# Minibinder mutations against a bacterial DUF6924 domain-containing protein

Target sequence: MKKLPKTDNSLVLRSDFSDDSAWESICAAIREPVGEFRAFVDCINDSDYEGLTIEQLIAIAPKGSDHSFVFIVDRTALTHVEHPILVVDLYDEPGRTFRVIPREMWSVENNLSIANMEYCEFAVSVDQDGIFRGFPQS

Starting minibinder sequence: LSEADLRAIQALAKELAEVVKEIRAEAGSPQEANEGFPNRIMGKIKEFIGDNFGEVSEEKFHEISNVVLIHLKKIVQ

Structure prediction before any mutation:
């Protein structure tokens, strides 16, 4: 399994290769600005990550590596109507997961990357189905 | 970006690192911490871009914003 790319941006890894059009559409949705905000990510379309498991990810990105979290576009992200992207902790609780819809990616990416919030603060704010859809307006 | 621009960005990133500490100390919930990013962090970045670069394209705005955030990330790590 290939090491994670060196980049100053956060990573979006493709783990399911069954639908190239859906992958491209999801990457476009992730990069789409929300007002003055944008998720700053590199979308990695590398078949070496096909079928990447959480266990394999932790093995190639142990605690203290360049990334404290990564996003994964798996089968669920490709096929679910809301395209929920998997968010994997690599730091406080390696292997912990939750999902985020593309329109909220900027909030997760920006806040985690600059340590304004911790992974668990998003992980406890998901809806009942494990998907983060933003914070309540109150 | 010029050498002077990069020095100004580094100075802003140091200031923003203190703002992050304030947000984390003041927030009583994840929602409150999250509100600090658009209002305080991005607000200062927008002001900085206007003051130092004037009117810029949306693409340039996000490019400069990312450079500031990268510098900030390196300070807070």
């Amino acid at each position: 399994m290939k090491k994670l790319p060196k980049t100053d941006n956060s990573l979006v890894l493709r783990s399911d290769f069954s639908d190239d059009s859906a992958w491209e559409s999801i990457c476009a949705a992730i990069r789409e600005p929300v007002g003055e905000f944008r998720a700053f990510v590199d979308c990695i379309n590398d078949s070496d990550y096909e079928g990447l498991t959480i266990e394999q990810l932790i093995a190639i990105a142990p605690k203290g590596s360049d990334h404290s979290f990564v996003f994964i576009v798996d089968r669920t992200a490709l096929t679910h109507v809301e395209h929920p992207i998997l968010v994997v902790d690599l730091y406080d609780e390696p292997g912990r997961t939750f999902r985020v819809i593309p329109r909220e990616m900027w909030s997760v990416e920006n806040n985690l990357s600059i340590a304004n919030m911790e992974y668990c603060e998003f992980a406890v704010s998901v809806d009942q189905d494990g998907i983060f859809r933003g914070f309540p307006q109150s | 970006l010029s050498e002077a621009d990069l020095r100004a960005i580094q100075a802003l990133a140091k200031e923003l690192a203190e703002v992050v500490k304030e947000i984390r100390a003041e927030a009583g919930s994840p929602q409150e911490a999250n509100e600090g990013f658009p209002n305080r962090i991005m607000g200062k970045i927008k002001e900085f871009i206007g003051d130092n670069f004037g009117e810029v394209s949306e693409e340039k705005f996000h490019e400069i914003s990312n450079v500031v955030l990268i510098h900030l990330k390196k300070i807070v790590q």

All structures and outcomes here are computed predictions, not measurements, and real binding may differ.

## Helices 2 and 3 of the binder

Trial 1. Should I expect Phe37Leu + Lys73Met to leave the starting design's binding intact, or change it?

Result: Change it, with a large predicted loss. Binder Phe37 rests against the target's own Phe37, Trp106, Asn110 and Ile114, while binder Lys73 touches target Ser113 and hydrogen-bonds to the Asp8 backbone. Leucine lacks the ring and methionine cannot donate that bond. The variant cannot be placed reliably, and either mutation could be responsible. The starting sequence remains the working design, against which the next trial is compared.

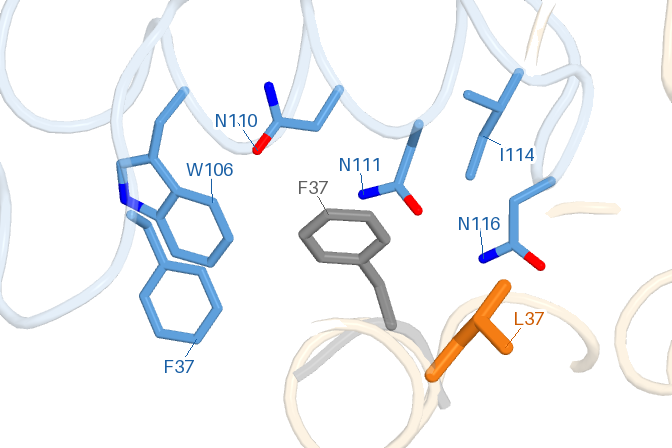
Binder Phe37Leu, laid onto the earlier pose near target Phe37, Trp106 and Ile114, with the old side chain gray, the new one orange and target residues blue. Only one of the repeated predictions is pictured each time, with dashes for its possible hydrogen bonds; a bond that most other predictions lack is treated as absent in the text.

Trial 2. True or false: Val76Thr + Gln77Ser strengthens predicted binding.

Result: True, predicted binding improves. Binder Val76, on helix 3, lies against target Ile114 and Ala115. Threonine is similar in shape but carries a hydroxyl, and it hydrogen-bonds to the Ile114 backbone. Binder residue 77 has no lasting contact in either form, and binder Ile41 loosens from Ile114. The new bond is the likelier source of the gain, though it is not tested alone. Both mutations enter the working design.

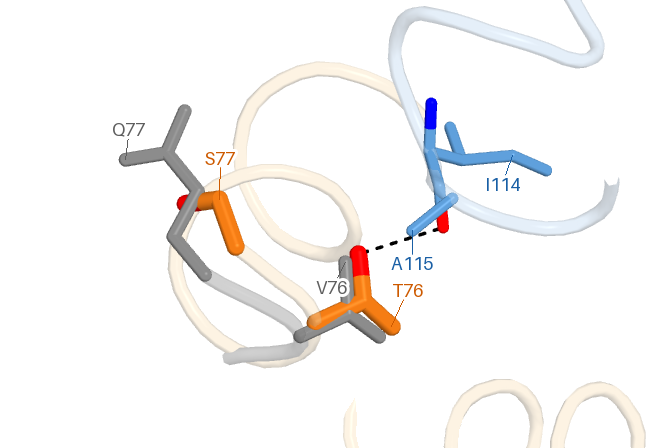
Binder Val76Thr + Gln77Ser, with target Ile114 and Ala115.

Trial 3. Assume Gln31Leu + Leu72Phe were introduced. Is binding predicted to drop?

Result: Yes, sharply. Binder Gln31, on helix 2, touches target Phe135 and hydrogen-bonds to the Pro136 backbone, which a leucine side chain cannot do. Binder Leu72, on helix 3, meets target Ile114, where a rigid ring might be too bulky. No dependable complex emerges to separate these possibilities, and the pair is dropped.

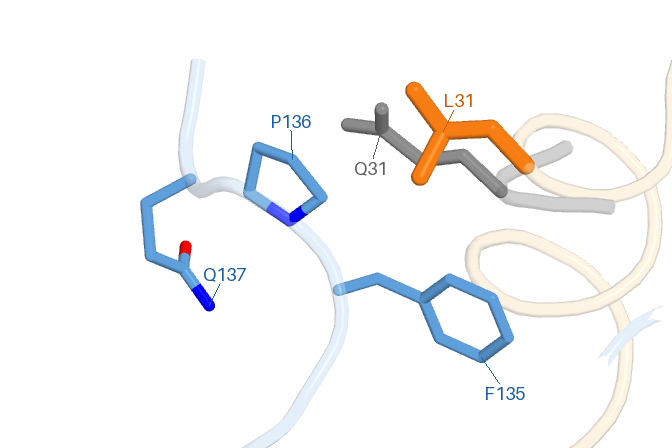
Binder Gln31Leu, with target Phe135, Pro136 and Gln137.

Trial 4. In what direction, if any, would Ala33Thr move predicted binding?

Result: Far downward. Binder Ala33, on helix 2, touches target Met117 and bonds through its backbone to Asn116. Threonine keeps both interactions and also presses against Asn116, but binder Ile23 loses its contact with that residue. The branched side chain may crowd a spot suited to something small. Alanine stays.

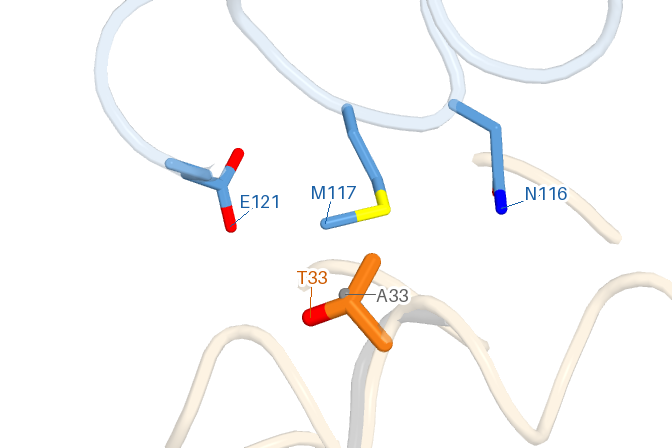
Binder Ala33Thr, with target Asn116, Met117 and Glu121.

## Around the target's Asn9, Glu36 and Phe40

Trial 5. Should I expect Asn66Val to leave binding intact, or change it?

Result: Change it, and the prediction is much worse. Binder Asn66, on helix 3, hydrogen-bonds to target Asn9 and lies against Phe40. Valine keeps only the Phe40 contact. Elsewhere, the binder gains contacts with target Asn116 and Arg38, but its Phe37, His62 and Leu69 lose touch with target Trp106, Pro33 and Ile114, respectively. The amide may help hold the helix in position, and it is retained.

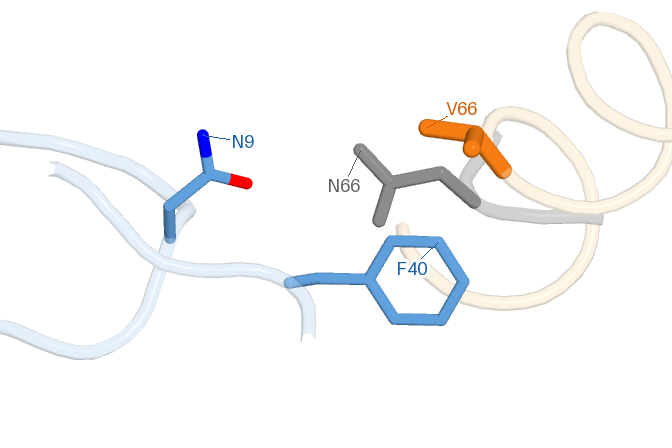
Binder Asn66Val, with target Asn9 and Phe40.

Trial 6. True or false: Asn66Asp + Ile70Glu strengthens predicted binding.

Result: False; predicted binding gets much weaker. Binder Asn66 bonds to target Asn9, and binder Ile70, a turn further along, touches target Asp8. The mutations put negative charges near that aspartate, so repulsion is plausible, but the variant has no trustworthy placement to confirm it. Neither is kept.

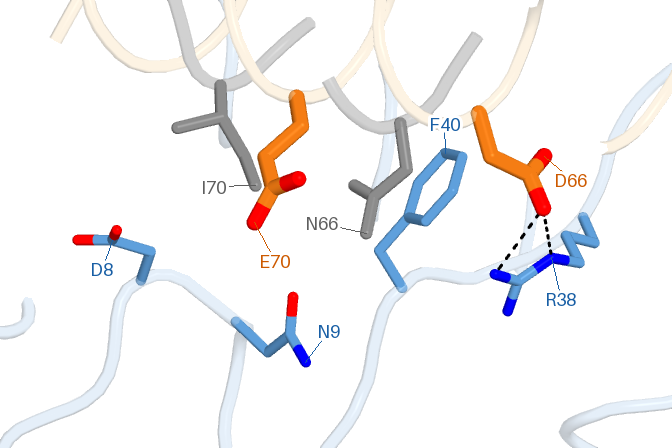
Binder Asn66Asp + Ile70Glu, with target Asp8, Asn9, Arg38 and Phe40.

Trial 7. Assume Lys46His were introduced. Is binding predicted to drop?

Result: No, it is predicted to stay about level. Binder Lys46, on helix 2, forms a salt bridge with Glu36 in a target loop. Histidine stays against Glu36 and offers a hydrogen bond instead, which suggests that a polar partner suffices without a full positive charge. With no clear gain, the working design keeps lysine.

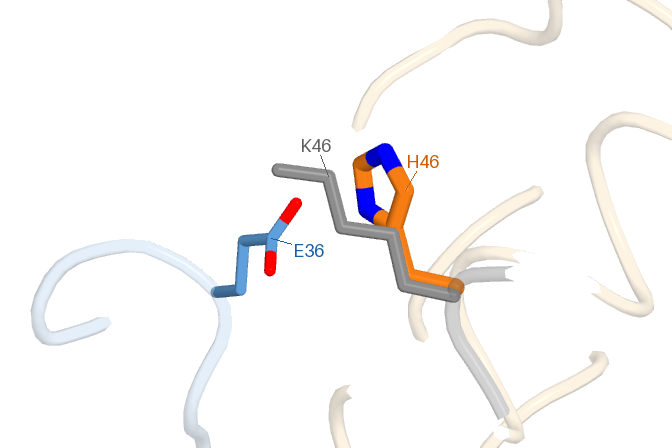
Binder Lys46His, with target Glu36.

Trial 8. In what direction, if any, would His62Phe move predicted binding?

Result: Upward. Binder His62, on helix 3, touches target Pro33 and Arg38 and hydrogen-bonds to the Glu36 backbone. Phenylalanine gives up the bond but nestles against target Pro33, Glu36, Phe37, Arg38 and Phe40. Binder Val20 also comes to touch target Asn116. Broad nonpolar contact with this loop and strand appears to be worth more than the lost bond. Phe62 joins the working design.

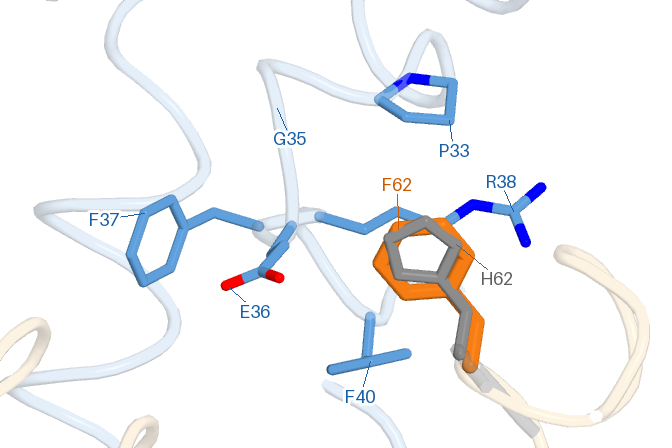
Binder His62Phe, with target Pro33, Glu36, Phe37, Arg38 and Phe40.

## Around the target's Ile114 and its Pro33 loop

Trial 9. Should I expect Phe37Tyr + Lys73Gln to leave binding intact, or change it?

Result: Leave it intact, according to the prediction. Tyrosine keeps the contacts of binder Phe37, reaches target Asn111 and hydrogen-bonds to Asn110. Binder Lys73 by now only rests against target Ser113, as does glutamine, and binder Lys74 gains a salt bridge with target Asp8. The added bonds bring no net benefit, so the pair is not adopted. The contrast with trial 1 hints that the ring matters, although position 73 differs too.

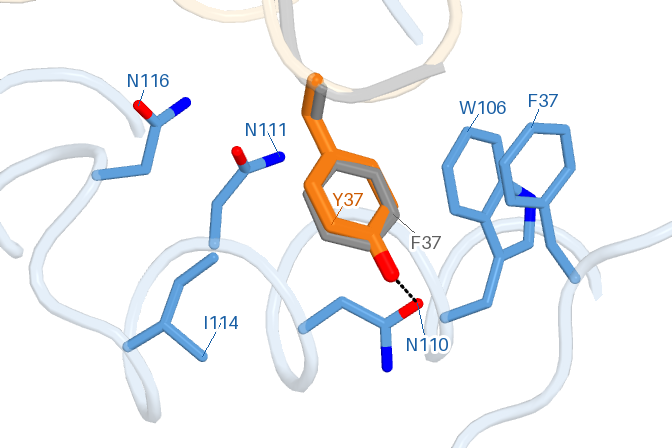
Binder Phe37Tyr, with target Phe37, Trp106, Asn110, Asn111 and Ile114.

Trial 10. True or false: Phe62Asn + Thr76Leu strengthens predicted binding.

Result: False; a large drop is predicted. Asparagine replaces the binder ring spanning target Pro33 and Phe40 with a small polar group, and leucine removes the hydroxyl that bonds to the target's Ile114 backbone. The complex can no longer be modelled with confidence. Either loss could contribute, and Phe62 and Thr76 both stay.

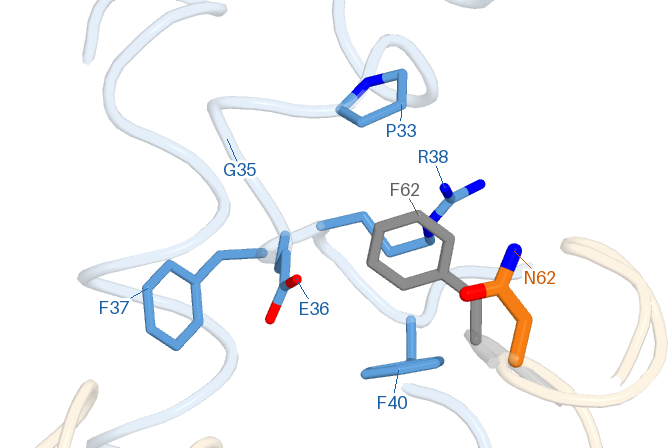
Binder Phe62Asn, with target Pro33, Glu36, Phe37, Arg38 and Phe40.

Trial 11. Assume Ile23Glu + Ile41Phe were introduced. Is binding predicted to drop?

Result: Yes, steeply. Binder Ile23, on helix 1, lies against target Asn116, which glutamate only grazes. At binder position 41, on helix 2, phenylalanine firms up a faint contact with target Ile114, and binder Met42 gains one with Glu36. However, binder Ala33 loses its backbone bond to Asn116, and binder Asn34 parts from target Met117. The new charge, the new bulk or both may disturb the fit against this loop. The pair is discarded.

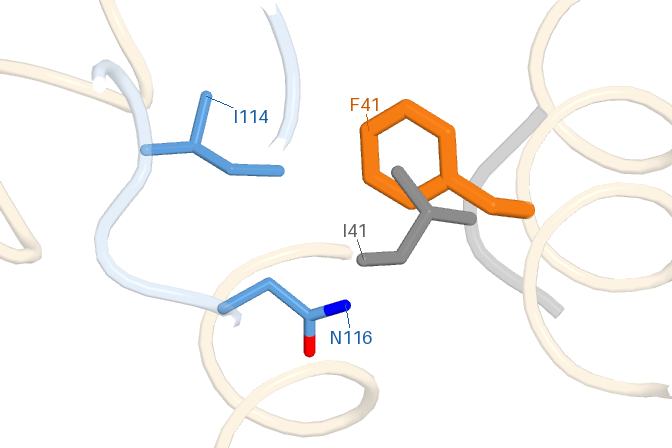
Binder Ile41Phe, with target Ile114 and Asn116.

Trial 12. In what direction, if any, would Asn66Val move predicted binding now that the binder has Phe62?

Result: Downward, though less steeply than in trial 5. Valine again keeps the contact with target Phe40 and forfeits the hydrogen bond to Asn9, this time without changes elsewhere. A loss in both backgrounds supports the inference that this bond matters. Asn66 stays.

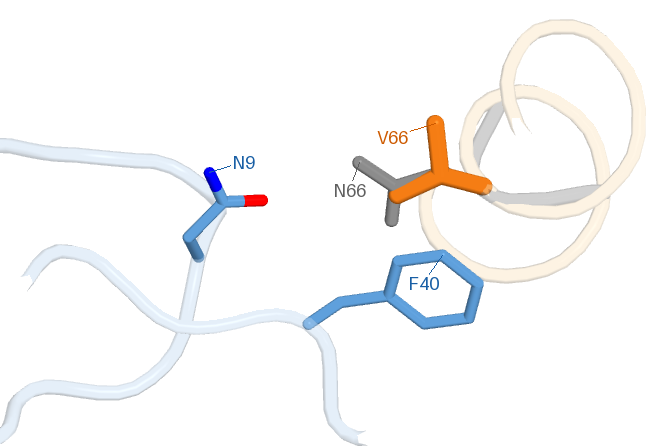
Binder Asn66Val, with target Asn9 and Phe40.

Trial 13. Should I expect Ala33His + Phe62Lys to leave binding intact, or change it?

Result: Change it, with a severe predicted decline. Histidine adds bulk where binder Ala33 meets target Asn116 and Met117, and where threonine already fares poorly. Lysine swaps the binder's Phe62 ring for a positive charge near target Arg38. Crowding and repulsion are both possible, but the placement is too uncertain to tell. The working design is unchanged.

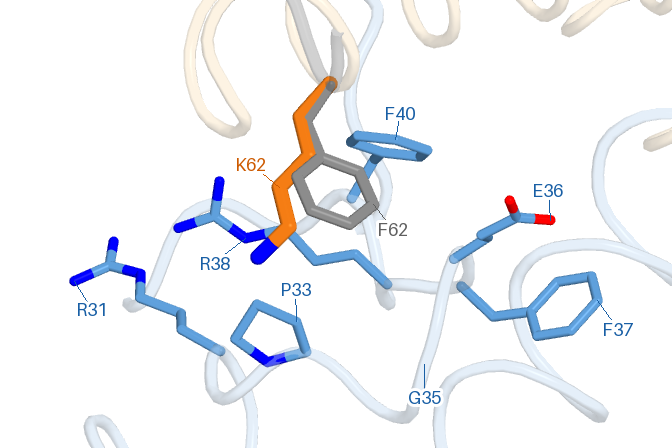
Binder Phe62Lys, laid onto the earlier pose, with target Arg31, Pro33, Phe37, Arg38 and Phe40.

## Around the target's Trp106, Ile114 and Phe135

Trial 14. True or false: Asn34Arg + Asn66Asp strengthens predicted binding.

Result: False; predicted binding gets weaker. Binder Asn34, on helix 2, hydrogen-bonds to target Ser107 and Asn111 and touches Met117 and Phe135. Arginine keeps all of these but the Asn111 bond, and adds contact with target Trp106 and a salt bridge to Glu104. Binder Asp66 stays against target Phe40 without bonding to Asn9, and binder Ile23 slips off target Asn116. The missing Asn9 bond echoes the valine trials, but arginine may share the blame. Neither is carried forward.

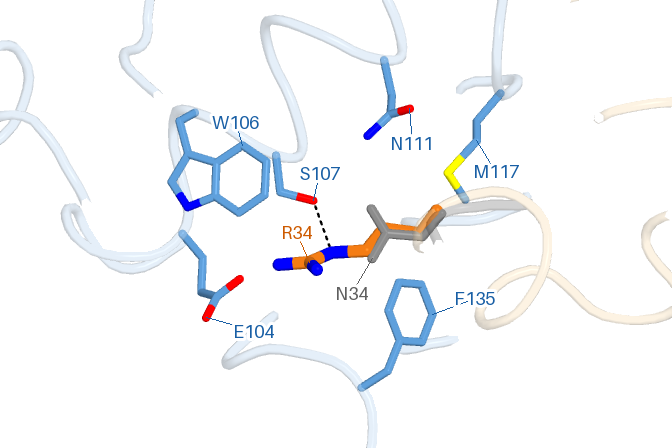
Binder Asn34Arg, with target Glu104, Trp106, Ser107, Asn111, Met117 and Phe135.

Trial 15. Assume Leu72Met were introduced. Is binding predicted to drop?

Result: No, it is predicted to hold roughly steady. Methionine rests against target Ile114 just as binder Leu72 does, although binder Arg24 loses its bond to the target's Ala115 backbone. A flexible nonpolar side chain of similar size seems to serve equally well. Leucine remains.

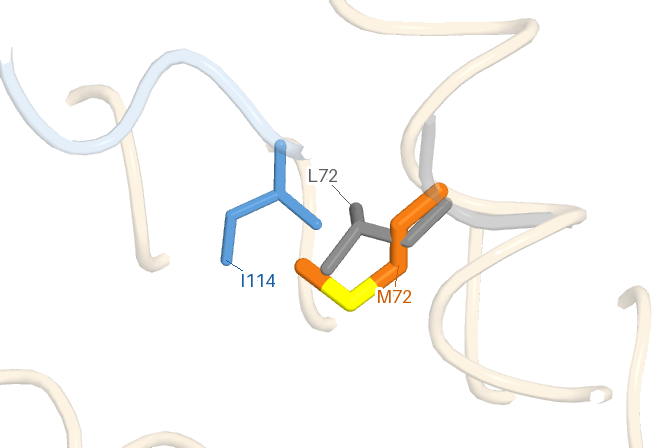
Binder Leu72Met, with target Ile114.

Trial 16. In what direction, if any, would Asn34Gly + Pro38Gln move predicted binding?

Result: Upward. Glycine abandons binder Asn34's bonds to target Ser107 and Asn111 and its contact with Phe135, merely brushing Met117. Glutamine keeps binder Pro38's contact with target Phe37 and extends to Trp106. Binder Phe37 now reaches target Asn111, and binder Lys73 regains its bond to the Asp8 backbone. Removing a proline from helix 2 may relieve strain, and glycine may allow a closer approach, but their effects cannot be separated. Both enter the working design.

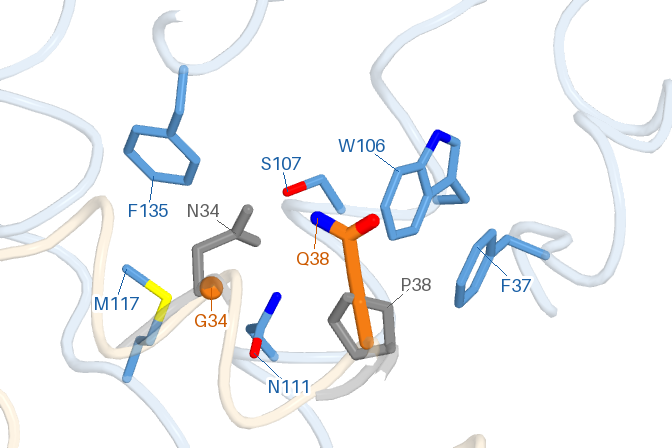
Binder Asn34Gly + Pro38Gln, with target Phe37, Trp106, Ser107, Asn111, Met117 and Phe135.

Trial 17. Should I expect Gln31Ser + Gln38Arg to leave binding intact, or change it?

Result: Leave it essentially intact in the prediction. Serine still touches target Phe135 but lacks binder Gln31's bond to the Pro136 backbone. Arginine, like binder Gln38, lies against target Phe37 and Trp106, while binder Lys46 fits less closely against target Glu36. The Pro136 bond seems dispensable in this combination. Both glutamines stay.

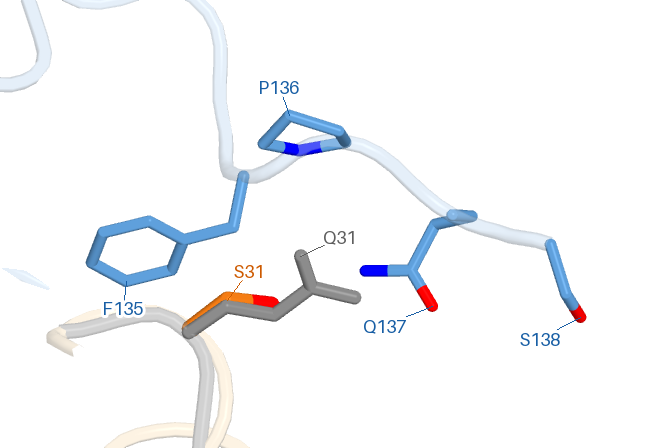
Binder Gln31Ser, with target Phe135, Pro136, Gln137 and Ser138.

## The whole interface

The best design comes from trial 16 and carries Asn34Gly + Pro38Gln + His62Phe + Val76Thr + Gln77Ser. It is predicted to bind far better than the start, with a confidently modelled interface.

Final sequence: LSEADLRAIQALAKELAEVVKEIRAEAGSPQEAGEGFQNRIMGKIKEFIGDNFGEVSEEKFFEISNVVLIHLKKITS

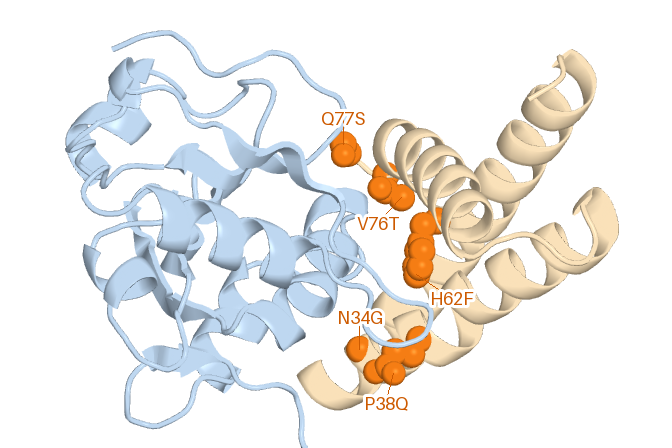
The final complex, with the target pale blue, the binder pale orange and the side chains that differ from the start shown as orange spheres.

The predictions favor aromatic rings at two binder positions. Phenylalanine at 62 covers the target's Pro33, Phe37 and Phe40, the only gain traced to a single mutation. At 37, phenylalanine or tyrosine sits among target Phe37, Trp106 and Ile114. Beside it, glycine at binder 34 is favored together with a long polar side chain at 38.

Along binder helix 3, the predictions favor asparagine at 66 to bond with target Asn9, leucine or methionine at 72 against target Ile114, and threonine at 76 to reach that residue's backbone. Against the target's Asn116 loop, they favor keeping binder Ala33 small and Ile23 nonpolar. Lysine or histidine at binder 46 suits target Glu36.

The clearest things to avoid are valine at binder 66 and threonine at 33. Variants with acids near target Asp8, asparagine or lysine at binder 62, leucine at 37, or phenylalanine at 41 or 72 are also predicted to fare poorly, though each is seen only alongside another mutation. Extra hydrogen bonds and salt bridges do not guarantee a predicted gain on this target, and a close fit can outweigh the loss of one.